User: My target is a lipocalin-like domain-containing protein from Bacteroidota: MKLKHIILFATLLLLISCNLKSPGVPKEKLNYVGRWESLSMKLVITKDGSVEYERVEAGTSKSANAPLQKFEGDNFVIGALGINTTFVVSKPPHEENGIWKMTVDGEELQRTMQ

My starting design is a 68-residue minibinder: DEFSELMQAFEELMYEYAERTGDPEIYERFMKILRKAEGEEEQIKVLMQGYSILEHELDKLDEEEEEQ

Predicted complex (target, then binder):
């Protein structure tokens, strides 16, 4: 009965695209792509180079989205407005007992299917 | 308005970053890029990105000071 509205609503959600100035994630770094979470940090990296990050602090959260500029070794750099910042990756993406993990800025993150 | 509030918030972080890093030209670099953005909606988007970048950089500087 309301199948048309469900399809239209799903189509509208797919229109949310962050077409930022980014060269994208290089082939050898594709295991960084995905949604990564810990108790205090969330990180979403897309194949086309969008980096969304969120920090949770004392019942509040801050979230932002900025374009990926490059990788420096295992670390990655986001940048906008002529300024850059580096996320320090001390343990790059790896699998432990079927769970993908990465340590970014000292936070151990687990990849989720969402 | 929303743009003015966001601009003020960004400028506060930018001035703190410039002072702590000794970068007196950051404001001019920022304004050159902001002026190129097409319309207020795009300027708000770019300011939000810059704010998050500066916030992350300031957190890193705070962590470095704690390690000393």
């Amino acid at each position: 009965m309301k199948l048309k509205h469900i399809i239209l609503f799903a189509t509208l959600l797919l229109l949310i695209s962050c077409n930022l100035k980014s060269p994208g994630v290089p082939k050898e770094k594709l295991n960084y792509v995905g949604r990564w979470e810990s108790l205090s940090m969330k990180l979403v990296i897309t194949k086309d180079g969008s980096v969304e990050y969120e920090r949770v602090e004392a019942g509040t959260s801050k979230s932002a989205n900025a374009p990926l500029q490059k990788f420096e070794g295992d670390n990655f750099v986001i940048g906008a407005l002529g300024i850059n910042t580096t996320f320090v990756v001390s343990k790059p993406p790896h699998e432990e007992n079927g769970i993908w993990k990465m340590t970014v800025d000292g936070e151990e993150l687990q990849r989720t299917m969402q | 308005d929303e743009f003015s509030e966001l601009m003020q918030a960004f400028e506060e972080l930018m001035y703190e970053y410039a002072e702590r890093t000794g970068d007196p030209e950051i404001y001019e670099r920022f304004m050159k890029i902001l002026r190129k953005a097409e319309g207020e909606e795009e300027q708000i988007k770019v300011l939000m990105q810059g704010y998050s970048i500066l916030e992350h950089e300031l957190d890193k500087l705070d962590e470095e000071e704690e390690e000393q």

How does it sit?

Advisor: The binder's third helix lies across the target's strands, with Ile53 against target Ala66, Ile78 to Ala80 and Ile83 to Thr85. Hydrophobic side chains from all three binder helices surround the target loop carrying Leu81 and Ile83. All structures and binding effects here are computed, not measured, and may be mistaken.

User: The first step is R29S/L34W/Q49K/L54Y. Binder Arg29 and Leu34 graze target Gly82 and Leu81, Gln49 meets Ala66 and Ala80, and Leu54 meets Ile83. What happens?

Advisor: Predicted binding is far weaker, and no reliable pose emerges. The new aromatics may crowd the target loop, but the changes cannot be separated.

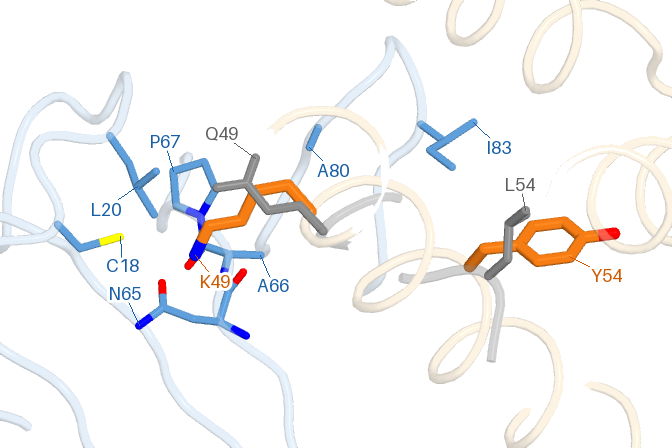
Q49K and L54Y overlaid on the earlier pose near target Ala66, Ala80 and Ile83, with old side chains gray, new ones orange and target residues blue. Each close-up shows one of several predicted models, with close polar atoms joined by dashes; the description keeps to bonds found in a majority of the models.

User: What about K45W/L54Y? Binder Lys45 only brushes target Cys18.

Advisor: It ranks far lower, again with an uncertain placement. The shared Tyr54 is a suspect, perhaps too bulky beside target Ile83, though Trp45 could also contribute.

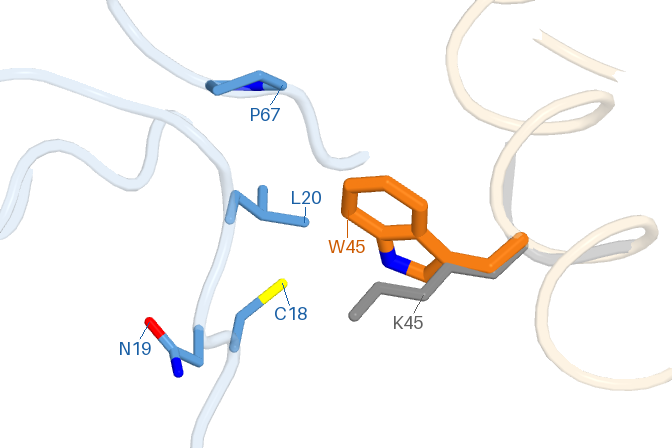
K45W overlaid on the earlier pose near target Cys18, Asn19 and Leu20.

User: And L47V/D59A? Binder Leu47 skims target Leu81, while Asp59 has no regular partner.

Advisor: Predicted affinity is lower, so the starting design stays. Val47 and binder Phe10 lose touch with target Leu81, and Ala59 just reaches Arg55. Thinner cover around Leu81 may be the cost.

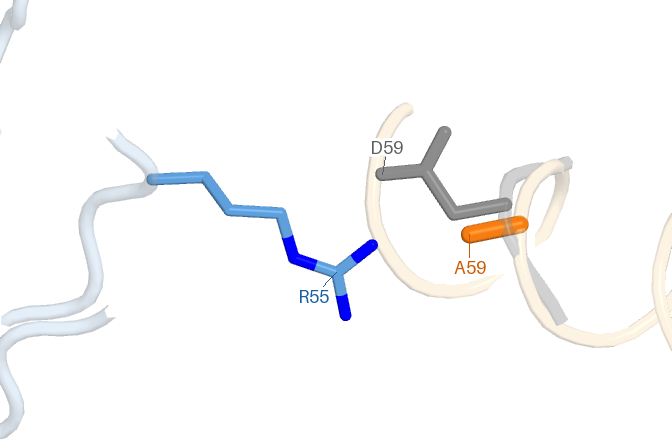
D59A beside target Arg55.

User: What does S52G do alone? Binder Ser52 rests against target Ala64.

Advisor: It is predicted to bind more tightly and becomes the best design so far. Gly52 lightly touches target Ser63 and Ala64, and the pose shifts. Binder Gln49 gains a hydrogen bond to target Asn65's backbone, and Glu57's backbone gains one to Thr85, while Lys60 loses its bond to Thr86. Removing the side chain probably lets the helix settle against the strand.

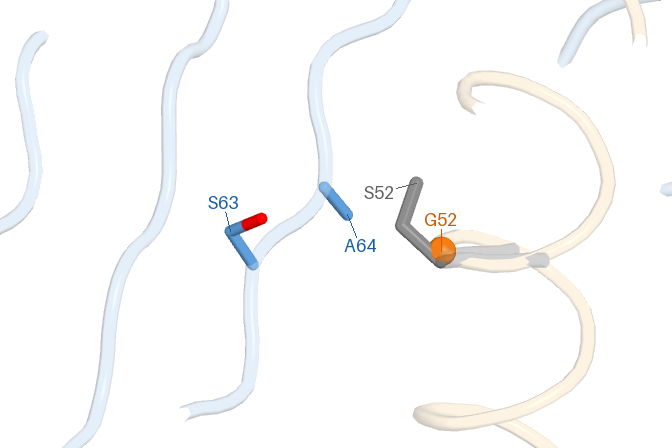
S52G near target Ser63 and Ala64, with the old binder overlaid on the new pose.

User: On that design, how does I53V/H56W fare? Binder Ile53 is central, and His56 contacts target Tyr53 and Phe87 and hydrogen-bonds to Thr85 and Asp105.

Advisor: The pair is computed to be unfavorable. In a shifted pose, Val53 misses target Ala66 and Ala80. Trp56 keeps the aromatic neighbors but loses both hydrogen bonds. Either loss could explain it.

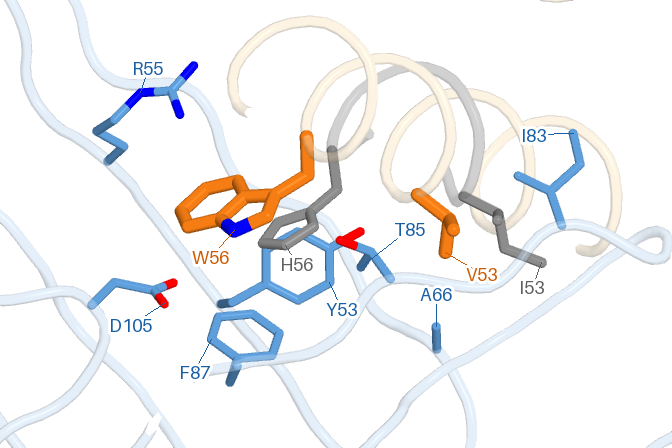
I53V and H56W among target Tyr53, Ala66, Thr85, Phe87 and Asp105.

User: Next is G52S/E57R. Binder Gly52 lies by target Ser63 and Ala64, and Glu57 hydrogen-bonds to Thr85.

Advisor: Predicted affinity is much lower, with no dependable pose. Serine undoes the earlier gain, but the starting design tolerated it, so replacing Glu57 probably adds to the damage.

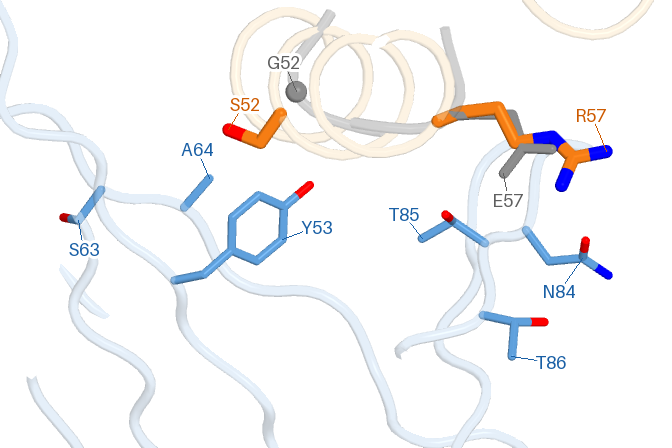
G52S and E57R near target Ser63, Ala64 and Thr85.

User: What about F30Y/I33K? Both binder residues lie against target Leu81.

Advisor: This ranks higher and is carried forward. Tyr30 reaches target Ile83 as well as Leu81, Lys33 stays on Leu81, and binder Met14 picks up Ile83. Both new side chains offer nonpolar surface with a polar tip, which may suit an interface edge.

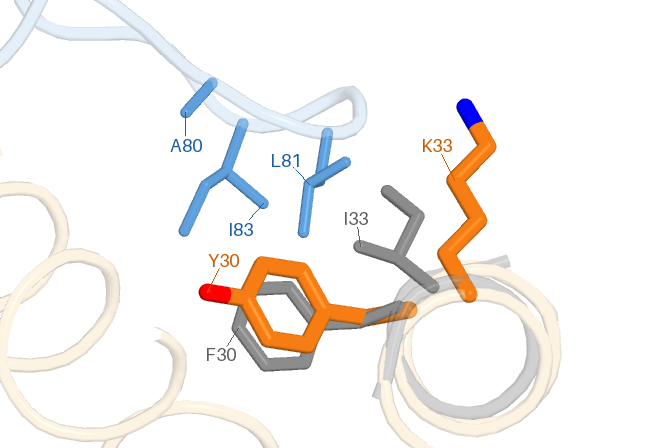
F30Y and I33K around target Leu81 and Ile83, with the old binder overlaid on the new pose.

User: Then comes I26L/M48K/E64A/E67A. Binder Ile26 touches target Gly82 and Ile83, and the others make no lasting contact.

Advisor: Predicted binding is stronger, making this the best design so far. Leu26 keeps only Ile83, and the other three remain off the interface. The pose shifts, bringing binder Val46 against target Leu81 and Asp59 against Lys62, while Gln49 loses its bond to Asn65. The new seating may help, but no single change can take the credit.

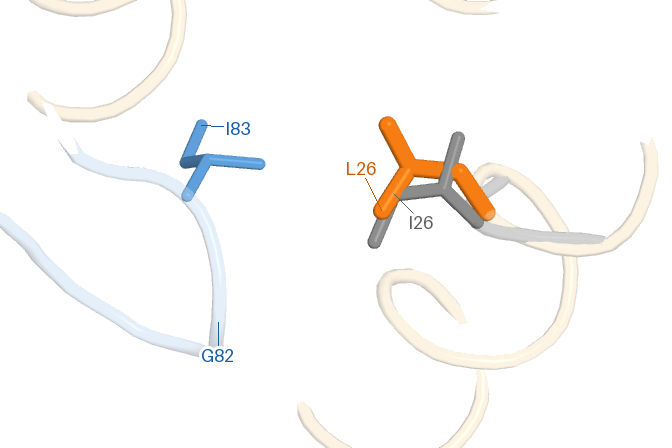
I26L by target Gly82 and Ile83, with the old binder overlaid on the new pose.

User: And E41Y/K48V/Q49S/L54F? Binder Glu41 and Lys48 have no regular partners, Gln49 meets target Ala66, and Leu54 meets Ile83.

Advisor: The variant is predicted to bind far more weakly and cannot be placed with confidence. An aromatic at binder position 54 again accompanies a lost pose, suggesting limited room, although it never appears alone.

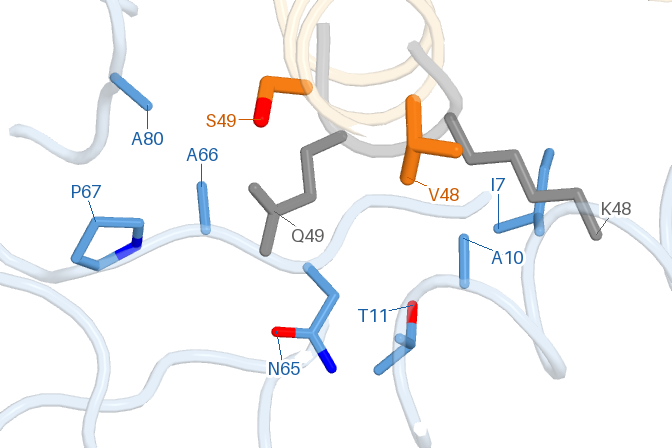
Q49S and K48V near target Asn65, Ala66 and Pro67.

User: How about L6A/V46L? Binder Leu6 is off the interface, and Val46 touches target Leu81.

Advisor: Predicted affinity is higher, and both changes are kept. Leu46 still meets Leu81, and Ala6 has no target partner. The longer leucine may fit more snugly, but the contacts alone don't explain the gain.

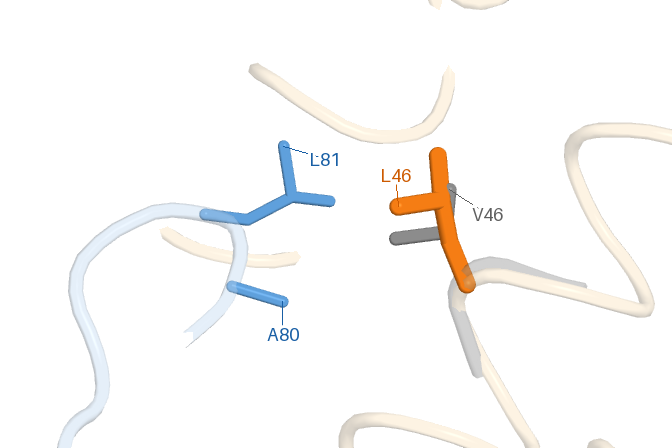
V46L beside target Ala80 and Leu81.

User: What follows from E42K/L54Q/E55S/K60I? Binder Glu42 grazes target Asn19, Leu54 meets Ile83, Glu55 meets Lys62, and Lys60 hydrogen-bonds to Thr86's backbone.

Advisor: It ranks far lower. Lys42 brushes target Leu20, Ser55 scarcely reaches Lys62, and Ile60 cannot make the hydrogen bond. Gln54 still meets Ile83, but a polar amide probably suits that greasy neighbor poorly.

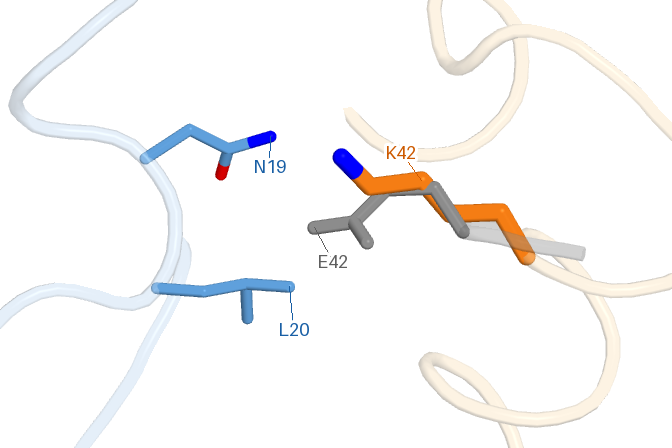
E42K near target Asn19 and Leu20.

User: And L26V/L34T/L46I/K60W? Binder Leu26 covers target Ile83, Leu34 and Leu46 cover Leu81, and Lys60 bonds to Thr86.

Advisor: Predicted binding is weaker. All three leucine replacements only skim the loop, and Trp60 trades the hydrogen bond for contact with target Val88 and Asp105. These beta-branched side chains seem to lack leucine's reach.

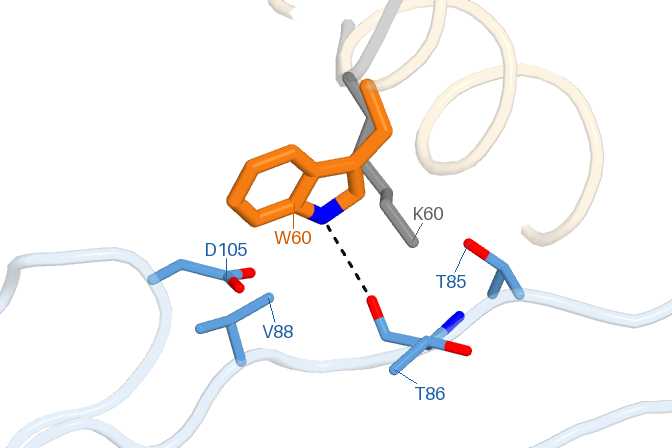
K60W among target Thr86, Val88 and Asp105.

User: What about Y30T/L34H/E38A/E57R? Binder Tyr30 spans target Leu81 and Ile83, Leu34 meets Leu81, Glu38 brushes Leu15, and Glu57 bonds to Thr85.

Advisor: The set is computed to be unfavorable. Thr30 and His34 hardly reach the loop, and Ala38 loses its contact. Arg57 hydrogen-bonds to target Asn84 instead, so arginine can be accommodated here. Looser packing around the loop may be the larger problem.

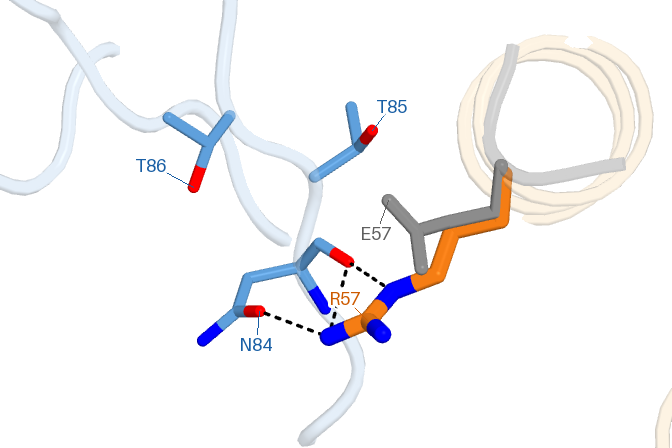
E57R by target Asn84, Thr85 and Thr86.

User: How does Y30N/L46H do? Both binder residues touch target Leu81, and Tyr30 also touches Ile83.

Advisor: It ranks lower. Asn30 hydrogen-bonds to Leu81's backbone but gives up the ring's packing, His46 stays against Leu81, and binder Leu26 loses Ile83. The added bond apparently cannot replace hydrophobic cover.

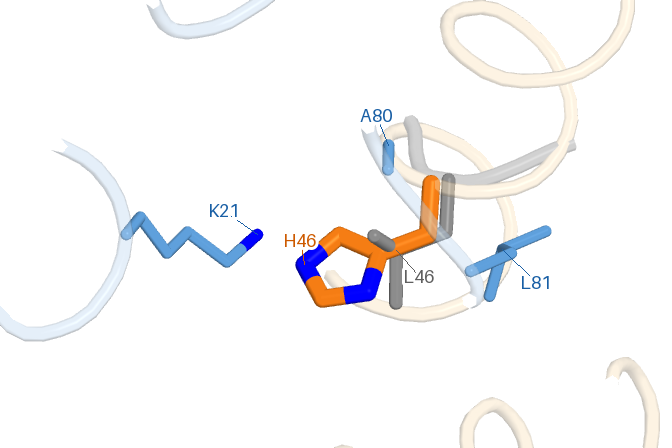
L46H near target Ala80 and Leu81.

User: And Y30V/L34V/L54I/H56Y? The first three binder residues line the target loop, and His56 bonds to Thr85 and Asp105.

Advisor: Predicted affinity is lower. Val30, Val34 and Ile54 keep their partners, but Tyr56 loses the Thr85 bond while retaining Asp105. Binder Leu26 again loses target Ile83, as in each step replacing Tyr30, hinting that the ring helps organize this patch.

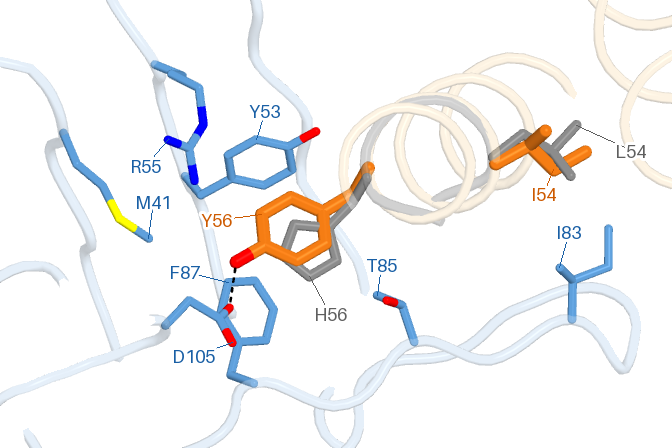
H56Y and L54I near target Tyr53, Ile83, Thr85, Phe87 and Asp105.

User: What does Y15A do? Binder Tyr15 makes no lasting target contact.

Advisor: Predicted binding is essentially unchanged, and the change is not kept. Ala15 is also off the interface, which probably explains it.

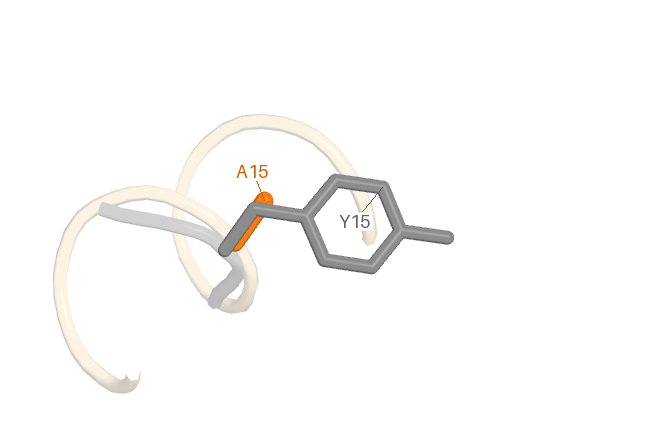
Y15A, with no target residue close enough to draw.

User: Which design is best overall?

Advisor: The one carrying L6A/I26L/F30Y/I33K/V46L/M48K/S52G/E64A/E67A, which ranks far higher than the start and has a confidently predicted interface: DEFSEAMQAFEELMYEYAERTGDPELYERYMKKLRKAEGEEEQIKLLKQGYGILEHELDKLDEAEEAQ

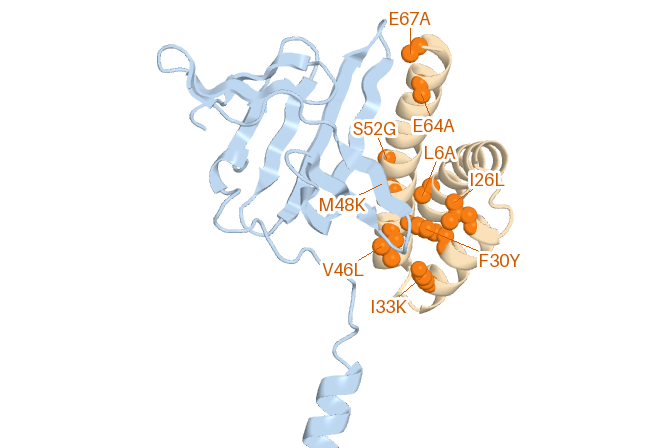
The final complex, with the target pale blue, the binder pale orange and side chains differing from the start as orange spheres.

User: So what does this target want from a binder?

Advisor: The predictions favor a hydrophobic cradle for target Leu81 and Ile83, built from binder leucines at 26, 34, 46 and 54, Tyr30 and the stem of Lys33. Along the strands, they favor Gly52 for close approach, the only gain traced to a lone change, and Ile53 for broad packing. Polar binder residues complete the interface: His56 bonds to target Thr85 and Asp105, Glu57 to Thr85 and Lys60 to Thr86's backbone, while Asp59 forms a salt bridge with Lys62.

The warnings come from combined changes, so they are less certain. The predictions disfavor replacing binder Leu54, especially with an aromatic or glutamine, shrinking the cradle's side chains or swapping its leucines for polar ones, and trading His56 for a larger ring.